Single mutations in a minibinder against a PadR family regulator

The target is a transcriptional regulator of the PadR family. The site addressed here spans helices, strands and adjoining loops, and presents aromatic rings, polar groups and several basic side chains.

Target sequence: MDKQMDLLQGTLDMLILKAVSLGPLHGYGILLRIQQISKDRLEIQQGSLYPALYRLEHQGWIASEWGESENKRKAKYYRLTAAGKRKLQTEAEKWNRMADVIAGVLRSTPEEV

Starting sequence of the 73-residue helical minibinder: SMTKVEALFELMDRVVARDGASLSDEERDRFADARAHLAGDAPDREDWHEALDAIRDFFTPDDFAFLERVFNQ

Structure prediction before any mutation:
């Protein structure tokens, strides 16, 4: 199993939006979905999850309602709003462009300088 | 250093001290259930997340900062 990586600063909100875009989730489920998609390669700081959920809900990008978890416990479920879908699309496109640029820089060789 | 369960109990105590008289019966039940699960033998990550779901609607920005500090240590 590959070593887990810390998240890059400023990426958690985008990952949460992505996780919720794949279907409504309670907070624990959001963490599990990010870990599943990353094949357990990302380390999500638990103390950062709930402040991020607060920010995203305050901005109107996710919305929540009470429901039940798989264990029949009360849980707050989050869904992506229309504004959240647009925000996710914009942020994902920006990230993909930046990732491509950075990858190109890192592949540079002495012959290219 | 403070454990994650101790931090959640502290946050619950802050909310009760600040907002306890105005909690609905449903809100009180969610607090009681969360506290019982955390007080059980060897609470796990699911217990922590479910407890946080029960109480965070009442958090101030200071409460979120406290949570982040303790859980990210």
């Amino acid at each position: 199993m590959d070593k887990q990586m810390d998240l890059l600063q400023g990426t958690l909100d985008m990952l949460i939006l992505k996780a919720v875009s794949l279907g409504p989730l309670h907070g624990y489920g959001i963490l599990l979905r990010i870990q599943q998609i990353s094949k357990d390669r990302l380390e999500i700081q638990q103390g950062s999850l709930y402040p991020a959920l607060y920010r995203l809900e305050h901005q109107g990008w996710i919305a929540s309602e009470w429901g039940e978890s798989e264990n029949k416990r009360k849980a707050k479920y989050y869904r992506l709003t229309a504004a959240g879908k647009r925000k996710l699309q914009t942020e994902a496109e920006k990230w993909n462009r930046m990732a491509d640029v950075i990858a190109g820089v890192l592949r540079s060789t002495p012959e290219e300088v | 250093s403070m454990t994650k369960v101790e931090a959640l109990f502290e946050l619950m105590d802050r909310v009760v001290a600040r907002d306890g008289a105005s909690l609905s019966d449903e809100e009180r039940d969610r607090f009681a259930d969360a506290r019982a699960h955390l007080a059980g033998d060897a609470p796990d990550r699911e217990d922590w997340h479910e407890a946080l779901d029960a109480i965070r609607d009442f958090f101030t920005p200071d409460d979120f900062a406290f949570l982040e500090r303790v859980f990210n240590q």

All structures and changes in binding described here are computed, and none has been checked by experiment. Each variant is made from and compared with the current lead, initially the starting design.

(1) I55L alters Ile55 in binder helix 3, which has no stable contact with the target. Predicted affinity falls. The variant cannot be placed on the target with confidence, so contacts offer no explanation, though the different branching may disturb the binder's own packing.

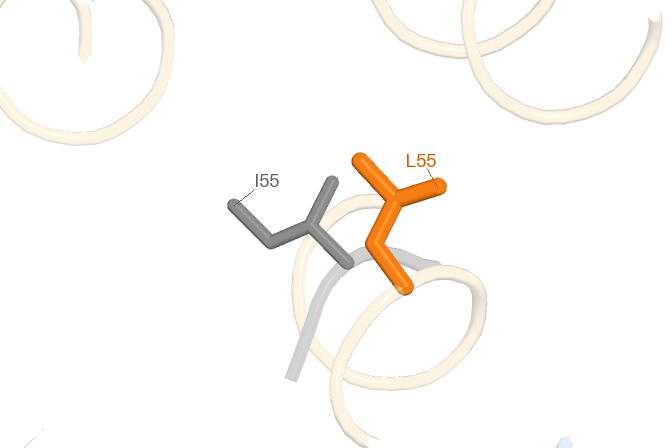
I55L, with no target residue near enough to draw; close-ups show the old side chain in gray, the new in orange and target residues in blue. Only one of the repeated predictions is pictured each time, with dashes for its possible hydrogen bonds; some don't hold up in repeat predictions, and the text doesn't count them.

(2) A54L enlarges Ala54 in binder helix 3, which grazes target Trp66. The variant ranks worse. No reliable binding geometry emerges, possibly because leucine needs more room than this position offers.

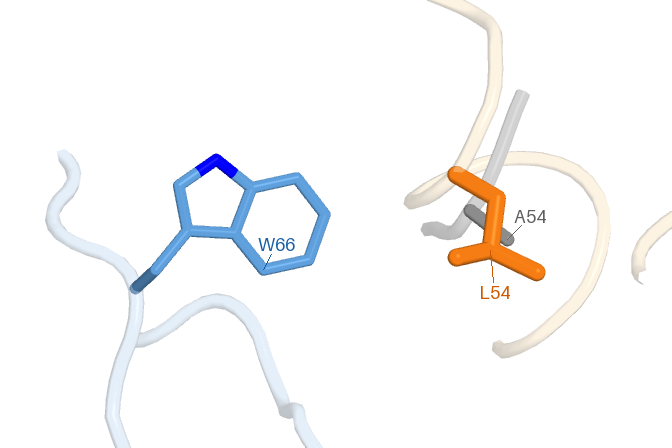
A54L beside target Trp66.

(3) R45E reverses the charge of Arg45 in binder helix 3, which rests against target Tyr28 and Gln46. The modelled interaction gets stronger, and the variant becomes the current lead. Glu45 keeps the contact with target Tyr28, while binder Lys4 gains a hydrogen bond to target Gln46. Glutamate may suit this generally basic site better while remaining long enough to lie against the tyrosine ring.

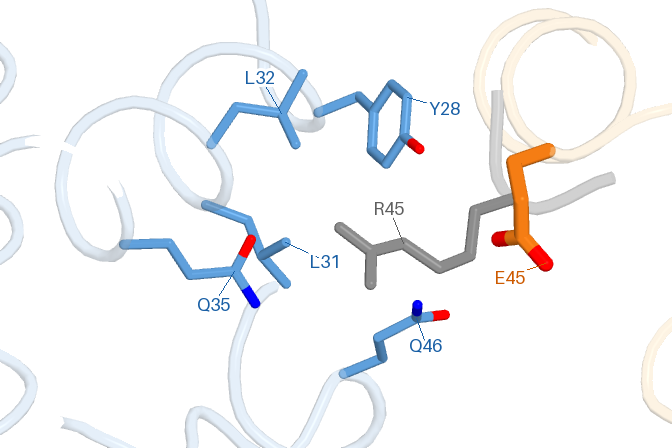
R45E with target Tyr28, Leu31, Leu32, Gln35 and Gln46.

(4) M12L replaces Met12 in binder helix 1, a residue without a persistent target contact. Predicted affinity rises sharply, and the mutation is carried forward. Leu12 does not engage the target either, but binder Arg30 now leans on target Lys74, binder Asp33 forms a salt bridge with that lysine, and binder Glu45 hydrogen-bonds to target Tyr28. The effect appears indirect, with leucine perhaps settling the helices into a more suitable arrangement.

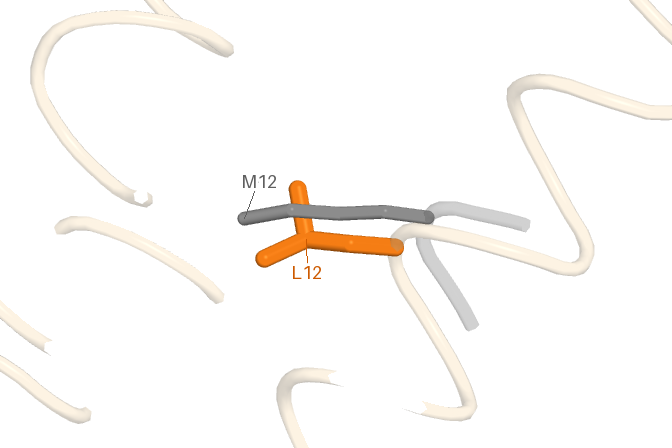
M12L, with no target residue close enough to show.

(5) R56V puts a small hydrophobic side chain in binder helix 3. In the current lead, Arg56 lies against target Tyr50 and Tyr78, hydrogen-bonds to the latter, forms a salt bridge with target Glu57 and sits near the like charge of target Lys76. The mutation is predicted to boost binding and is retained. Val56 only brushes target Tyr50, Tyr54 and Lys76, while binder Asp53 gains a hydrogen bond to target Tyr50. Relief of the repulsion with the lysine plausibly outweighs the arginine's lost bonds.

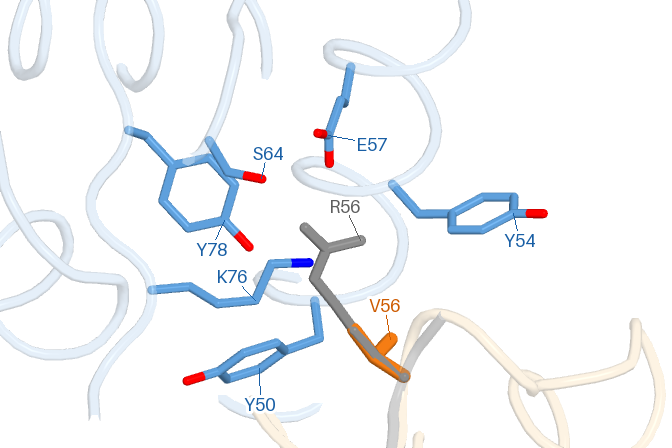
R56V among target Tyr50, Tyr54, Glu57, Lys76 and Tyr78.

(6) W48Q exchanges Trp48 in binder helix 3, which lies against target Gln46, for a smaller polar residue. Predicted affinity is essentially unchanged, and the current lead stands. Gln48 makes only glancing contact with that glutamine, and binder Glu46 now meets target Tyr28. The large ring seems to contribute little on balance.

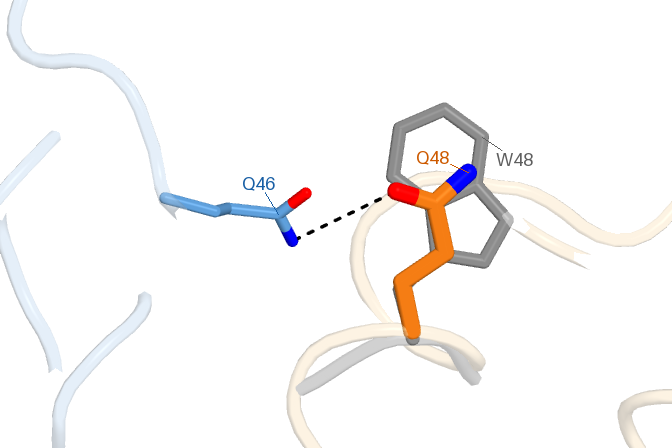
W48Q next to target Gln46.

(7) D33T removes the charge of Asp33 in binder helix 2, a salt-bridge partner of target Lys74. The variant ranks about the same and is not adopted. Thr33 has no lasting target contact, and binder Arg30 also loses touch with the lysine. The ion pair may be worth little here, as is common where water competes for both charges.

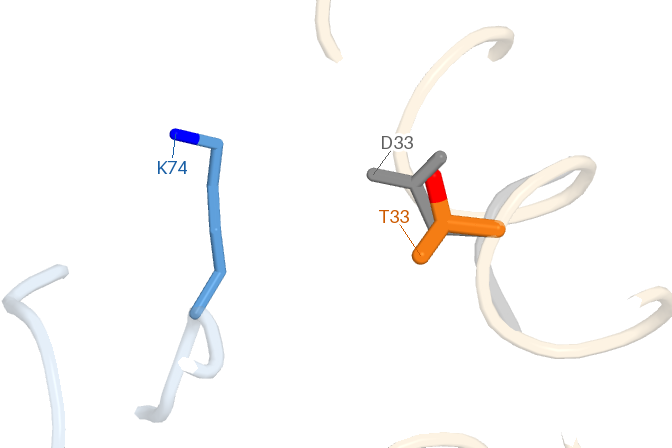
D33T with target Lys74.

(8) L52M substitutes methionine for Leu52 in binder helix 3, which sits against target Tyr50. The modelled interaction gets weaker. Met52 still meets the ring, but hydrogen bonds from binder Asp53 to target Tyr50 and from binder Asn72 to the backbone of target Gly47 disappear, although other contacts form. The branched, less flexible leucine may hold this region in better register.

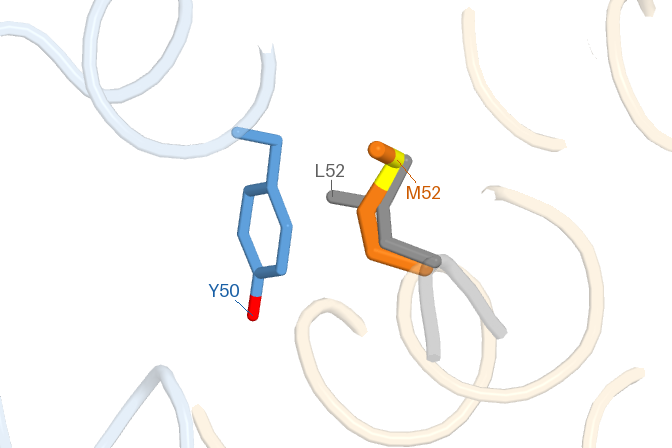
L52M beside target Tyr50.

(9) E26D shortens Glu26 in binder helix 2, which makes no consistent contact with the target. Predicted affinity holds level, so the current lead keeps glutamate. Asp26 likewise stays off the target. The hydrogen bond between binder Asp53 and target Tyr50 is lost here too, suggesting that this bond alone does not decide the ranking.

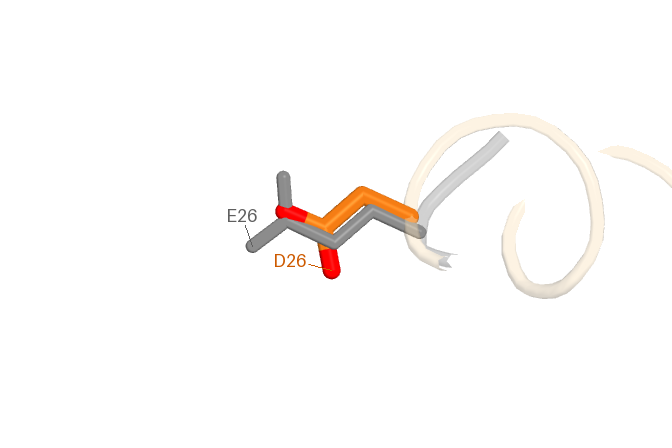
E26D, with no target residue within drawing range.

(10) D57G removes the side chain of Asp57 in binder helix 3, which forms a salt bridge with target Lys76 and lies near the like-charged target Glu57. The variant is expected to be a much weaker binder. Gly57 scarcely reaches the lysine, and binder Asp53 loses both its contact with target Trp66 and its hydrogen bond to the backbone of target Lys76. The missing ion pair and glycine's tendency to loosen helices may both contribute.

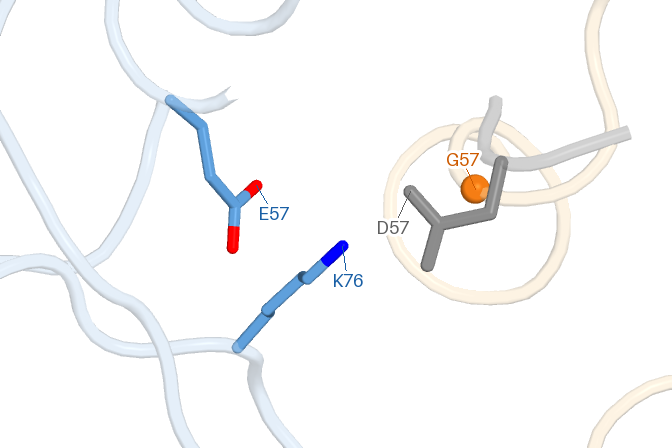
D57G with target Glu57 and Lys76.

(11) E45D shortens the binder's Glu45, which rests on target Tyr28, while preserving its charge. Predicted affinity falls steeply. Asp45 still touches the tyrosine, but contacts shift elsewhere: binder His37 leaves target Arg73, and binder Asp33 loses its salt bridge to target Lys74. Negative charge is evidently not enough at this position, and glutamate's reach or greater helix propensity probably matters as well.

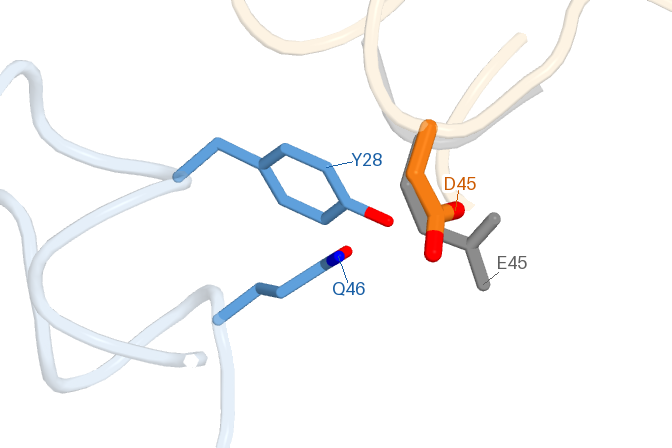
E45D near target Tyr28 and Gln46.

(12) N72E introduces an acid in binder helix 4, where Asn72 fits against target Gln45 and Gly47 and hydrogen-bonds to target Ser48 and the Gly47 backbone. The variant ranks far worse. Glu72 maintains none of these contacts. A likely reason is that asparagine's compact amide can both donate and accept hydrogen bonds, whereas the longer glutamate side chain can only accept them.

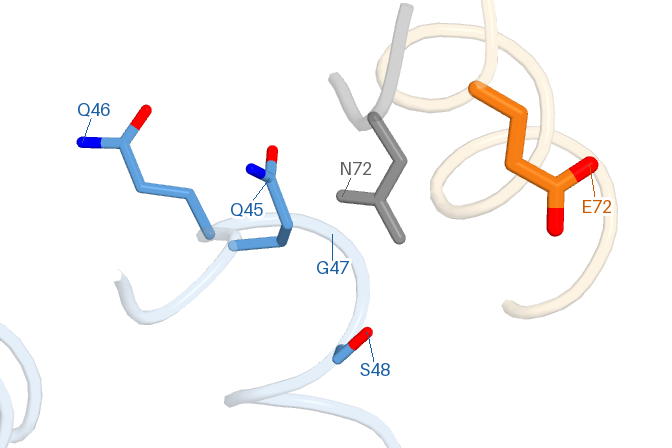
N72E with target Gln45, Gln46, Gly47 and Ser48.

(13) D53L swaps Asp53 in binder helix 3 for a hydrophobic residue of similar shape. The aspartate contacts target Trp66 and Lys76 and hydrogen-bonds to target Tyr50 and the Lys76 backbone. The mutation is predicted to diminish binding greatly. The modelled complex is too uncertain to assign new contacts, but leucine's side chain cannot form those bonds and would presumably leave polar target groups without a partner.

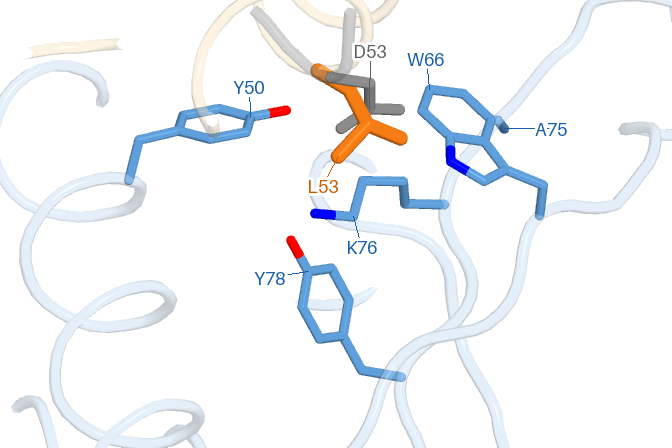
D53L laid onto the earlier design's pose, with target Tyr50, Trp66, Ala75, Lys76 and Tyr78.

(14) D47Q places a neutral amide at Asp47 in binder helix 3, which forms a salt bridge with target Arg73. The modelled interaction gets much weaker. Gln47 finds no regular partner on the target, and the bridge from binder Asp33 to target Lys74 also goes. Pairing with the arginine appears important, since losing the lysine bridge made little difference in D33T.

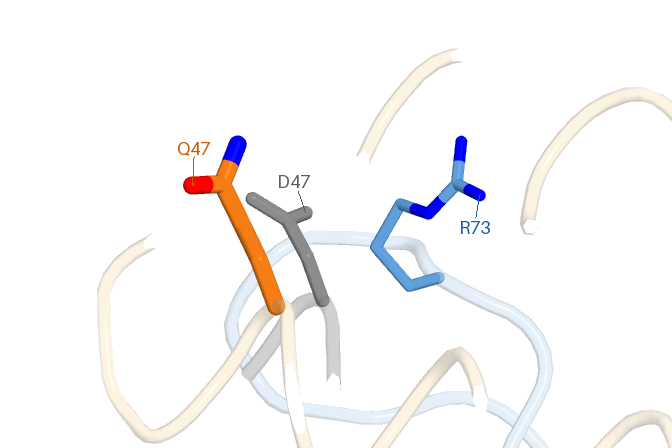
D47Q beside target Arg73.

(15) F71R replaces Phe71 in binder helix 4, whose ring lies against target Gln46, with a positively charged side chain. Predicted affinity falls by a wide margin. No dependable placement on the target is obtained. Arginine probably substitutes poorly for the flat nonpolar surface, and its charge would be costly to bury.

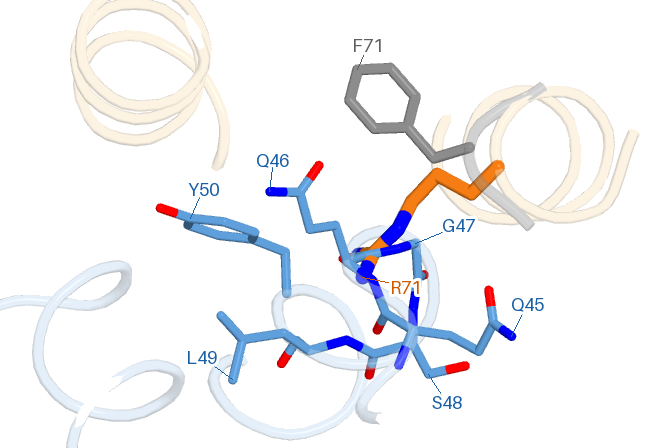
F71R laid onto the earlier design's pose, with the target stretch from Gln45 to Tyr50.

(16) E50D shortens Glu50 in binder helix 3, another salt-bridge partner of target Arg73. The result is expected to be a weaker binder. Asp50 keeps the bridge, while binder Asp53 loses its hydrogen bond to target Tyr50. That loss was tolerated in E26D, so the contacts do not readily explain the outcome. Aspartate may give a poorer bridge geometry or a less stable helix.

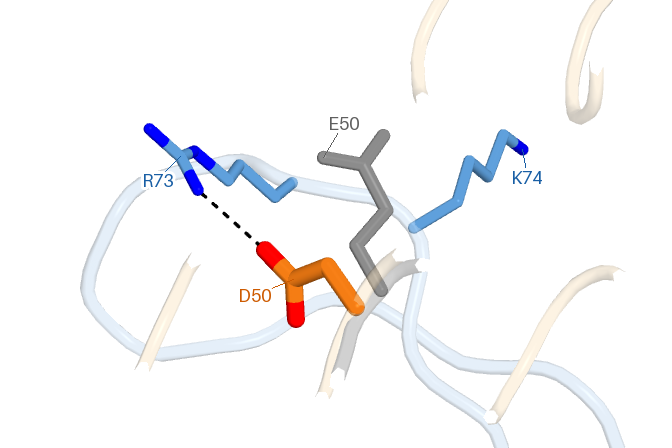
E50D with target Arg73 and Lys74.

(17) W48Y puts a different aromatic ring at binder Trp48, which contacts target Gln46. The variant ranks level with the current lead, and tryptophan stays. Tyr48 only skims the glutamine, which gains hydrogen bonds from binder Lys4 and Glu45. Together with W48Q, this suggests a position with no strict need for tryptophan.

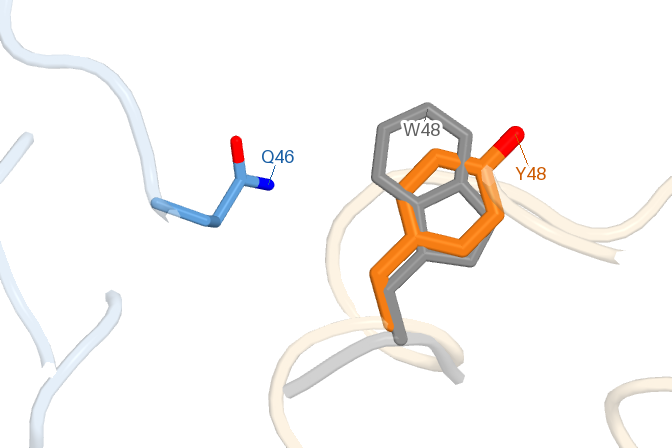
W48Y next to target Gln46.

(18) F59M changes Phe59, in the binder loop after helix 3, which has no sustained target contact. Predicted affinity rises, and the mutation is kept. Met59 lightly touches target Tyr54. Binder Val56 now settles against the same ring, binder Phe64 regains contact with target Tyr50, and binder His49 hydrogen-bonds to the backbone of target Tyr28. The more pliable methionine may let the flanking helices seat more closely.

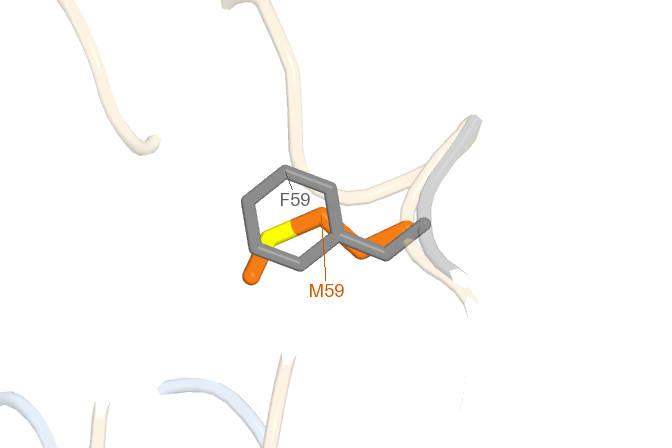
F59M, with no target residue near enough to be drawn.

The best design overall combines M12L, R45E, R56V and F59M. It ranks far better than the start, and its interface is predicted with confidence.

Final sequence: SMTKVEALFELLDRVVARDGASLSDEERDRFADARAHLAGDAPDEEDWHEALDAIVDFMTPDDFAFLERVFNQ

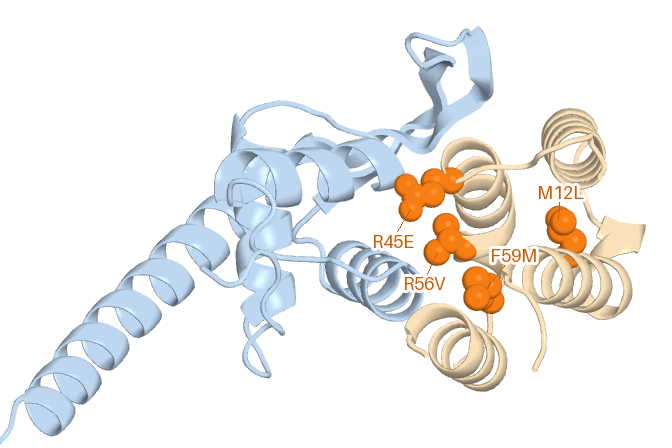
The final complex, with the target in pale blue, the binder in pale orange and side chains that differ from the start as orange spheres.

Against this target, the predictions favor an acidic helix 3 that answers the basic side of the site. Binder Asp47 and Glu50 pair with target Arg73, binder Asp57 pairs with target Lys76, and binder Asp53 hydrogen-bonds to that lysine's backbone. The choice of acid matters, with glutamate preferred over aspartate at binder positions 45 and 50. Around target Tyr50 and Tyr54, the favored surface is largely hydrophobic, with leucine at binder position 52 and valine at 56. Binder His49 and Phe64 also contact this patch but are untested. At the target's Gln45 to Ser48 segment, the predictions favor the nonpolar ring of binder Phe71 and the short amide of binder Asn72.

Behind and beside the interface, the predictions prefer Leu12, Ala54, Ile55 and Met59 in the binder, probably for their effect on its packing, while positions 26, 33 and 48 tolerate the substitutions tried. They argue against arginine at binder positions 45, 56 and 71, added bulk at 54, glutamate at 72, and removal of the acids at 47, 53 and 57.